Tuning a minibinder against a Micrococcales NAD-binding protein

The binder covers a varied surface on its target, an NAD-binding protein from Micrococcales: an exposed strand edge, a greasy patch on the neighboring helix, and a more polar area rich in lysine and arginine. Every structure here is computed, and every outcome is read from those predictions rather than measured.

Target sequence: MPGFGGVDGASAGTLSIMLGGADADAALAAQILSPCGTAVHLGPLGAGEVAKACNQLVVAATIVALGEATELATRSGLDLDALWLLLAGGYAGSNLLSSRKDRLVAGDDSPSGAAAYMVKDLGFAADVAASTHTTTALLPALRTVFDEILTAGLGDRDISVTRRLTARRHPTPATPGADYAENGIPDRP

Starting binder: VPLDLSAEEIKRLVEEDPERYLDDDDDDDVDIQVEFPDDDPDDDEEEEEVARELRAILRAARAELR

Predicted complex (target, then binder):
């Protein structure tokens, strides 16, 4: 079913459909859309888009943390495969970790377009935060990270590019554990 | 009021005239977002396209009820 989204869930009628609107309007929409999946009425008009924004906030926070943790672990000499196996079984585990751990370990941020898409989603989340007077600490920092990705020309990369961004801010020397030169310029042999 | 058209008939109406139903008019009484079962961020572009198609289906169905 490539012409209608091209994903098994869309083709099989197994989508989760998030609706916002008045009760009667959402009930009619749920009836009309029932062949495509299960509809959930989340609240007033706009609730579905807000739910997406909340999801993207958590996804952005998670992939930035995973990118930073991967680089931290690499520079600390940890076995990354063992680390992610351990973390996958605990509170740091997530579907996102399971999906991205091999890319993070390999430093593979080959193109998917997902990083640029996050800029738009976090912008909408910021608009929602402003309109609801929700003061957020993490959202501004996440927006800065993804703006840096965009400015660096990495917007077409996979969101695992947060590891490369972390590494670029302070490049490592070629020898593990080596100190930088006193003037802050890496001593590349 | 009961819906007289099947979802397949409504989808066909949208496919025959996408400019009538697929424009980004935000007059709709309902907003729609979708989530695929695996919730993979690589799916975000496809999820937005599917949501747009569902909005068009709903718009077409409401127009046929008038």

The 66-residue binder pairs a short strand with the target's strand and lays its second helix alongside. Each design is compared with the template, the best binder so far, and its mutations carry forward only if it becomes the new template.

The first design makes Asp44Ile, replacing a residue that forms a salt bridge with target Lys52 and lies against target Tyr117, near Asp121. Predicted binding is essentially unchanged. The isoleucine only grazes target Gln56 and Ile159, so the bridge seems dispensable, perhaps because repulsion from Asp121 offsets it.

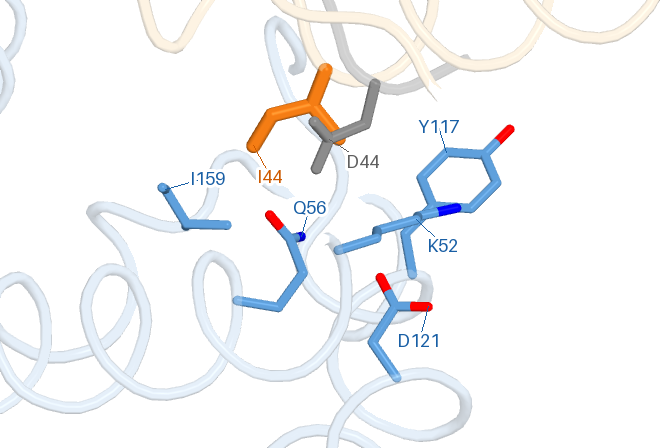
Asp44Ile near target Lys52, Gln56, Tyr117, Asp121 and Ile159, with the old side chain gray, the new one orange and target residues blue. Throughout, dashed lines are the polar contacts of just the one model drawn; only those that persist from model to model count as bonds in the text.

Next, Glu46Asn changes a residue with no lasting target contact, and Leu54Met one nestled against target Ile17, Leu33 and Cys36. The prediction is level with the template. Asn46 stays free and Met54 keeps the same partners, as suits a flexible hydrophobic chain of similar size.

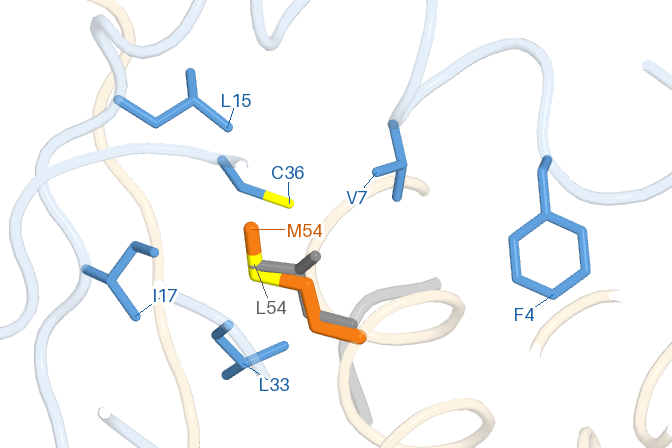
Leu54Met among target Leu15, Ile17, Leu33 and Cys36.

Asp38Asn alters a loop residue that does not engage the target, while Leu65Ile alters one that brushes target Leu28. This design comes out neither ahead nor behind in the prediction. Asn38 remains unengaged, and Ile65 sits more fully against Leu28, apparently too peripheral a contact to matter.

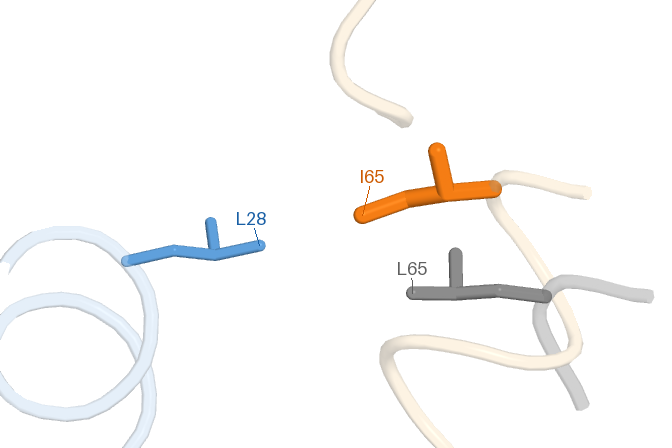
Leu65Ile beside target Leu28.

Asp44Asn returns to the partner of target Lys52, together with Glu53Lys at a residue resting on target Phe4. Predicted binding holds steady. Asn44 hydrogen-bonds to target Asp121, and Lys53 just reaches target Val7. Neither original negative charge appears essential.

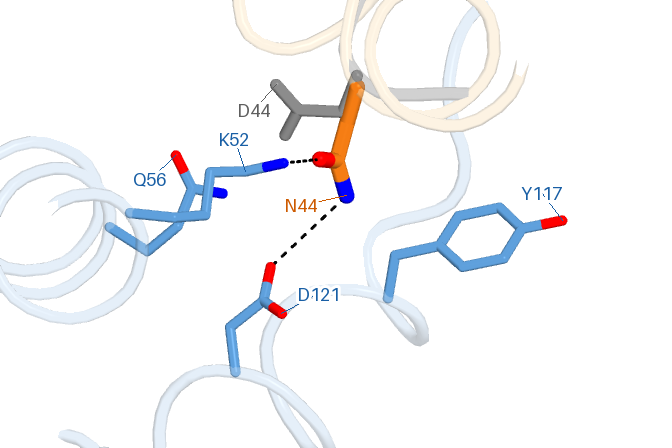
Asp44Asn with target Lys52, Gln56, Tyr117 and Asp121.

Asp29Ala removes a charge lying against target Asp25, and Asp42Glu lengthens a side chain that bridges to target Arg100 and hydrogen-bonds to target Ser112. The complex is predicted to be about as stable as before. Ala29 still touches Asp25, while Glu42 keeps the bridge but trades the hydrogen bond for contact with target Gly113. Relieving the repulsion at position 29 brings no evident benefit in this pairing.

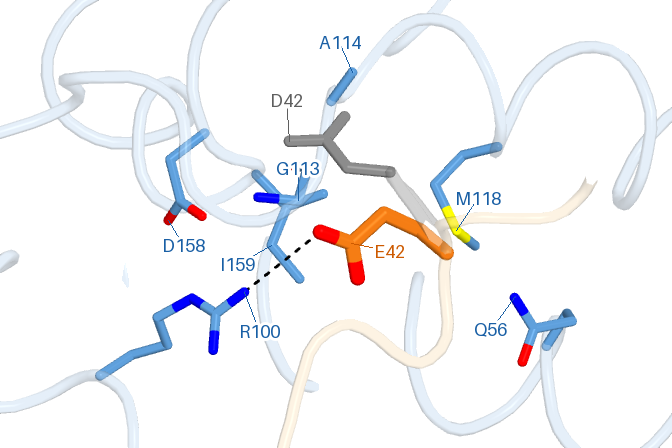
Asp42Glu near target Arg100, Gly113 and Asp158, with the old binder superimposed on the new pose.

Another design combines Asp39Ala, at a loop residue without a target partner, with Glu53Tyr, at the residue on target Phe4. It is predicted to bind more tightly and becomes the template. Neither new side chain holds a steady contact, although binder Glu46 now meets target Gly6. The contacts do not explain the gain, and neither mutation can be credited alone.

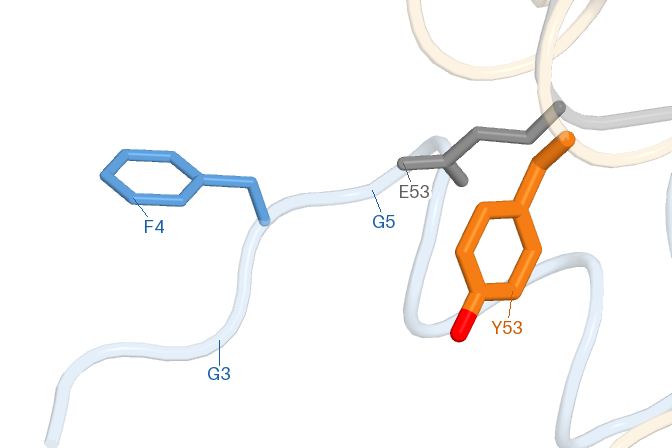
Glu53Tyr near target Gly3, Phe4 and Gly5.

Leu54Asp changes the residue surrounded by target Leu15, Ile17, Leu33 and Cys36. The design falls far behind in the prediction, and the binder can no longer be placed reliably. Burying a carboxylate among nonpolar side chains strips it of water without offering a partner, which would explain why this site accepts methionine but not aspartate.

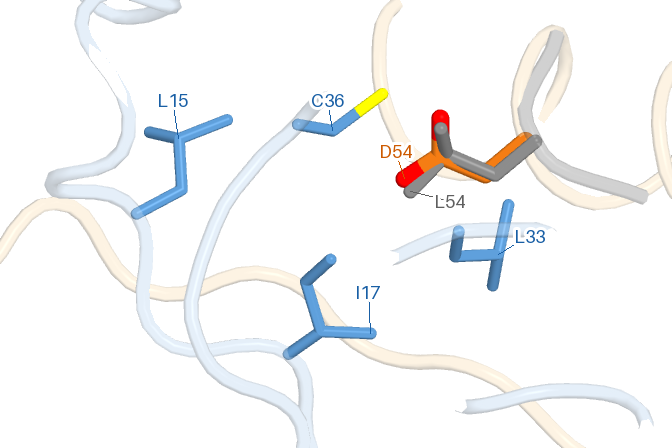
Leu54Asp with target Leu15, Ile17, Leu33 and Cys36.

Asp31Asn modifies a strand residue that pairs with target Gly20 and hydrogen-bonds to the backbone of target Gly46, Gly48 and Glu49. With it comes Asp43His, at a residue skimming target Ser112, Gly113 and Tyr117. Binding is predicted to be weaker. Asn31 keeps its bonds to Gly20 and Gly46 and reaches the side chain of Glu49, but loses the backbone bonds to Gly48 and Glu49, while His43 loses touch with the target. Backbone NH groups at the start of a helix suit a carboxylate, so Asp31Asn is the likelier cause, though it is not tested alone.

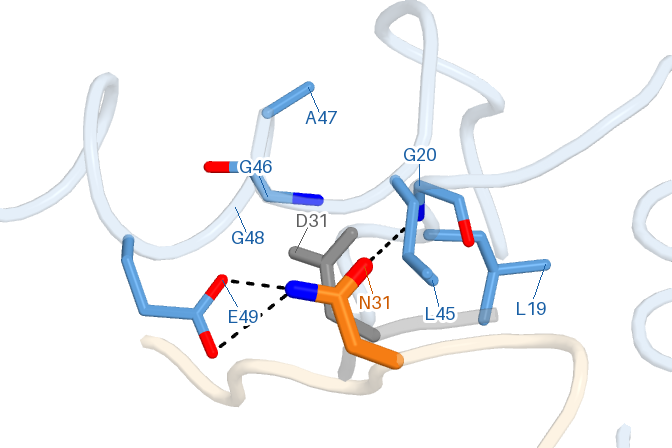
Asp31Asn beside target Gly20 and the stretch from Leu45 to Glu49.

In the binder's first helix, Ala7Leu enlarges a residue that touches target Pro35. This mutation is predicted to stabilize the complex and enters the template. Leu7 retains that partner and probably covers more of its nonpolar ring. Farther away, binder Pro37 gains contact with target Thr14, and binder Asp42 loses its hold on target Ala114.

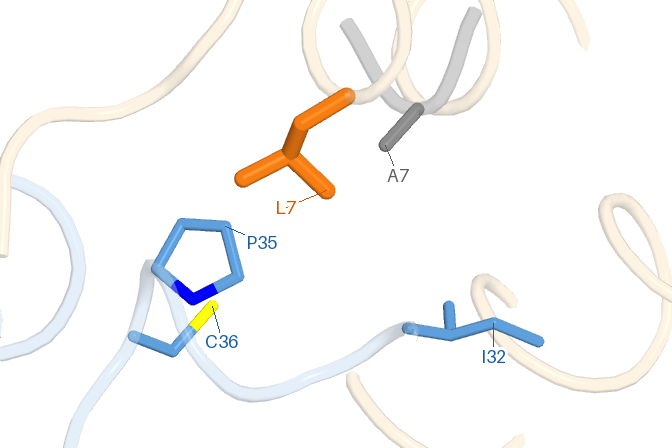
Ala7Leu with target Ile32, Pro35 and Cys36.

Pro37Phe then replaces the loop residue lying against target Thr14. The variant is predicted to bind far more weakly, with no trustworthy placement of the binder. Proline may hold the turn just after the strand in shape, or the aromatic ring may simply not fit.

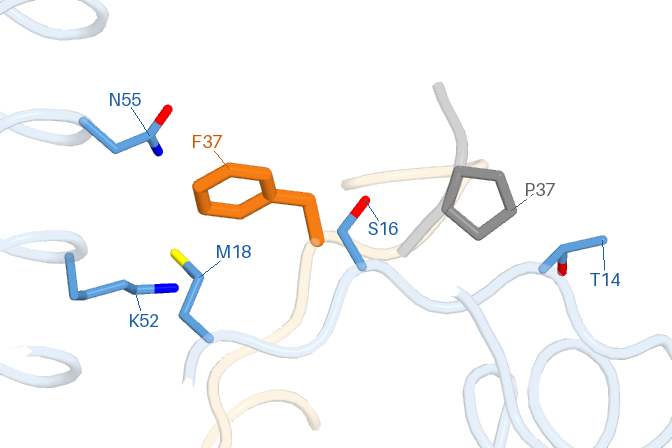
Pro37Phe near target Thr14, Ser16, Met18, Lys52 and Asn55, with the variant superimposed on the earlier design's pose.

Pro2Ser changes a residue away from the interface, and Asp44Glu extends one that now bonds to target Lys52 and Gln56. The prediction hardly moves. Ser2 stays clear of the target, while Glu44 keeps both bonds and adds a salt bridge to target Lys120. With isoleucine, asparagine and glutamate all tolerated, position 44 looks permissive, perhaps because water competes for these charges.

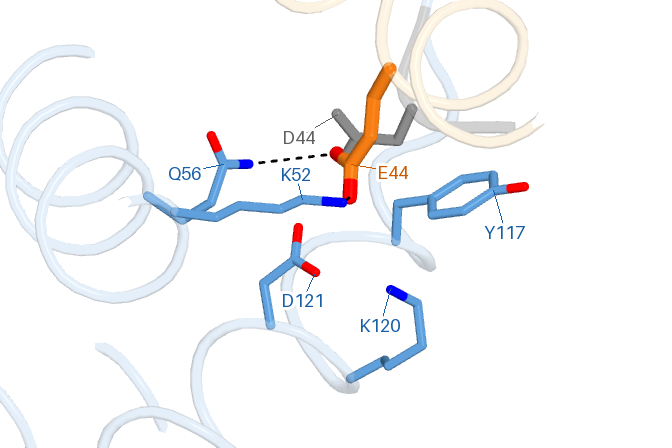
Asp44Glu among target Lys52, Gln56, Tyr117, Lys120 and Asp121.

Val34Ser alters a strand residue in light contact with target Ser16, Ile17, Met18 and Lys52, and Glu45Met one that hydrogen-bonds to target Tyr117. Together they are predicted to destabilize the complex. The binder shifts: Ser34 keeps its faint contacts, Met45 leaves Tyr117 and grazes target Val7, and binder Asp40 loses its bridge to target Arg100. Serine favors strands less than valine does, but the lost hydrogen bond could equally be responsible.

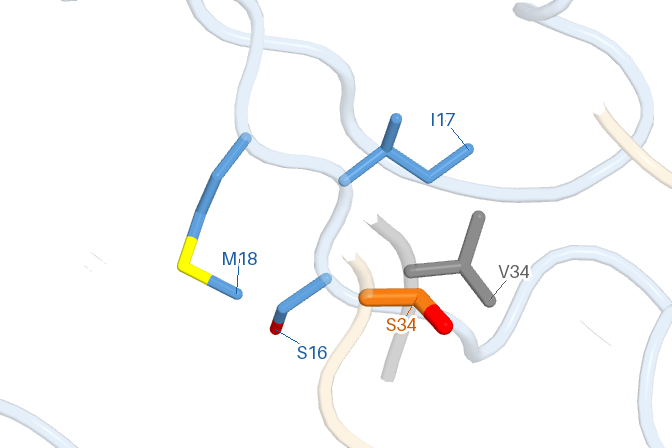
Val34Ser beside target Ser16, Ile17 and Met18.

Val1Pro and Arg55Ala both replace residues that make no regular contact with the target. Predicted binding stays where it was. The new residues also remain off the interface, so there is probably little for them to change.

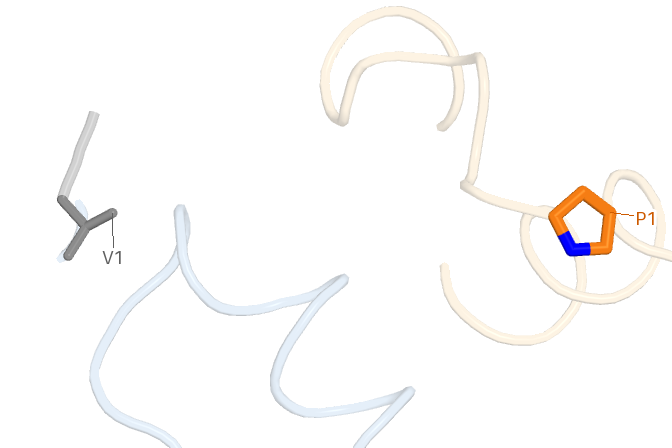
Val1Pro, with the old binder superimposed on the new pose and no target residue close enough to draw.

Asp29Pro revisits the acidic residue against target Asp25, just before the binder's strand. The design comes out ahead in the prediction and takes over as the template. Pro29 touches Asp25 without repelling it. Because alanine also removed that charge without a gain, albeit alongside another mutation, proline's stiffening of the loop may be what matters.

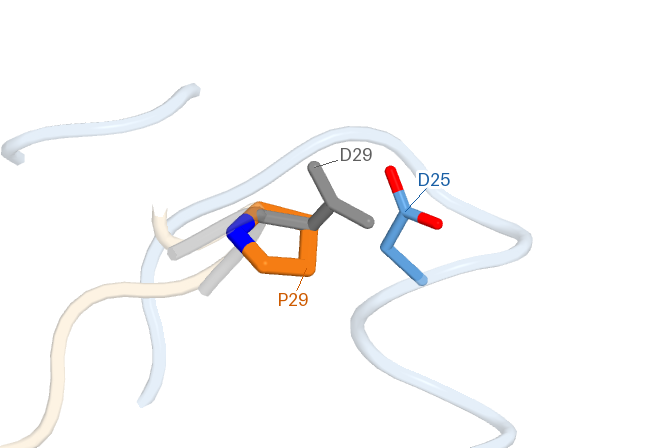
Asp29Pro next to target Asp25.

Asp31Arg reverses the charge that binds the backbone of target Gly46, Gly48 and Glu49, while Pro41Phe enlarges a residue resting on target Leu96 and Ile159. This pair is predicted to bind more weakly. Arg31 forms a salt bridge with Glu49 but gives up those backbone bonds, and Phe41 contacts target Val59, Met118 and Ile159. Either could be at fault, although both replacements of Asp31 lose backbone bonds and both accompany a predicted decline.

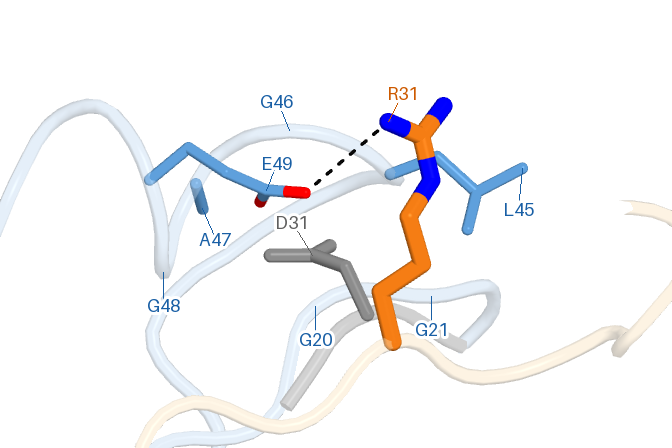
Asp31Arg with target Gly20 and the stretch from Leu45 to Glu49.

Along the binder's strand, Ile32Val trims a residue against target Leu19, and Glu35Leu changes one that pairs with target Ser16 and touches Met18. The two designs are about even in the prediction. Val32 still meets Leu19, and Leu35 keeps its partners and adds target Asn55. Strand pairing uses the backbone, which likely leaves these side chains some freedom.

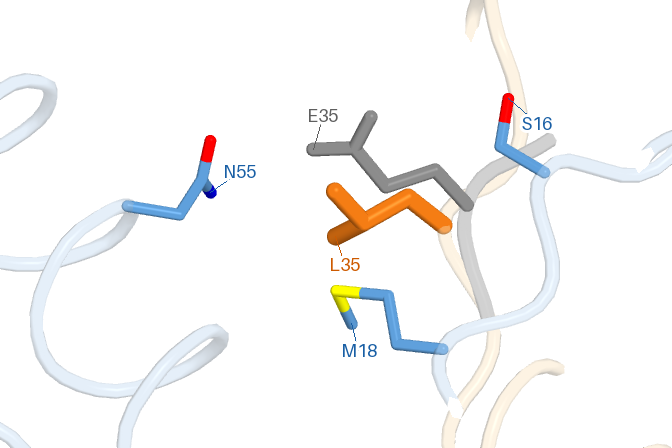
Glu35Leu with target Ser16, Met18 and Asn55.

Asp42Ser shortens the residue bonded to target Arg100 and Ser112 and close to target Asp158. It is paired with Leu58Met, at a residue against target Ala29, Ile32 and Leu33. The prediction favors this design, making it the template. Ser42 gives up its bonds but also sheds the repulsion from Asp158, while binder Asp40 still bridges to Arg100 and gains a hydrogen bond to target Ser99. Met58 extends its reach to target Leu28. Broader hydrophobic coverage and less charge crowding are both plausible reasons, and they cannot be separated here.

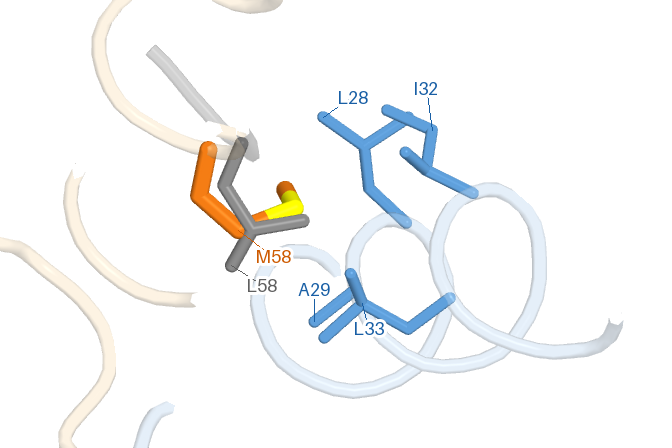
Leu58Met among target Leu28, Ala29, Ile32 and Leu33.

Ser6Thr adds a methyl group to a loop residue without a target partner. There is no appreciable change in predicted binding. Thr6 likewise stays off the interface, which probably explains the lack of effect.

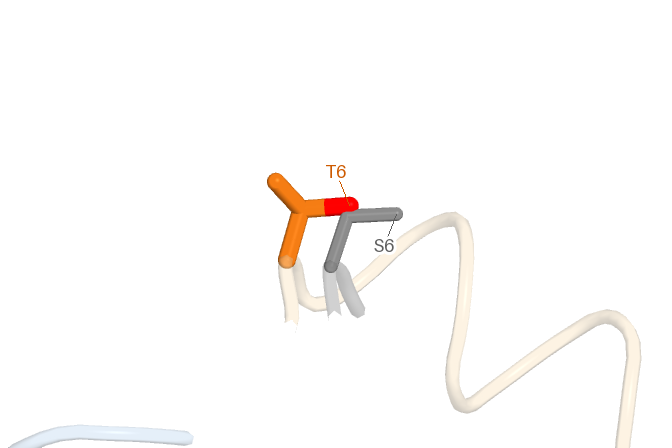
Ser6Thr, with no target residue close enough to draw.

The best design overall carries Ala7Leu, Asp29Pro, Asp39Ala, Asp42Ser, Glu53Tyr and Leu58Met. It is predicted to bind far more tightly than the starting binder, with a confidently modelled interface in which Tyr53 now lies against target Phe4 and Val7.

Final binder: VPLDLSLEEIKRLVEEDPERYLDDDDDDPVDIQVEFPDADPSDDEEEEEVARYLRAIMRAARAELR

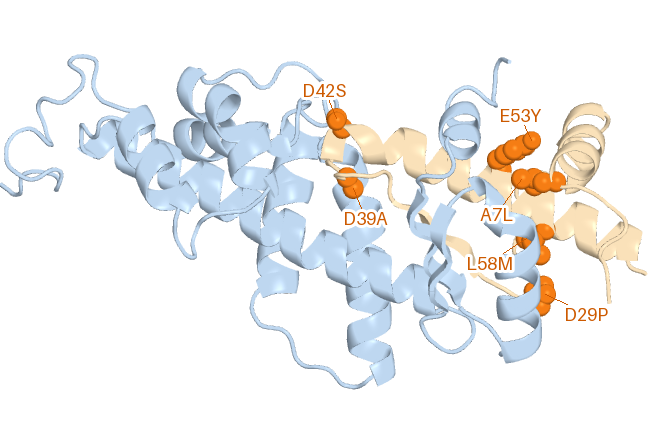
The final complex, with the target pale blue, the binder pale orange and side chains that differ from the start as orange spheres.

Against this target, the predictions favor a binder whose strand pairs with target Ser16, Met18 and Gly20, with aspartate at binder position 31 to engage the backbone of target Gly46, Gly48 and Glu49. They favor nonpolar cover for the greasy patch: leucine or methionine at 54 against target Ile17 and Leu33, leucine at 7 against target Pro35, and possibly methionine at 58. Proline suits positions 29 and 37, on either side of the strand. Tyr53 with Ala39, and Ser42 with Met58, are supported only as pairs.

The predictions argue most strongly against aspartate at 54 and phenylalanine at 37, and more tentatively against replacing Asp31 or Pro41, or disturbing Val34 and Glu45. Salt bridges from positions 42 and 44 appear optional, and adding more shows no predicted benefit.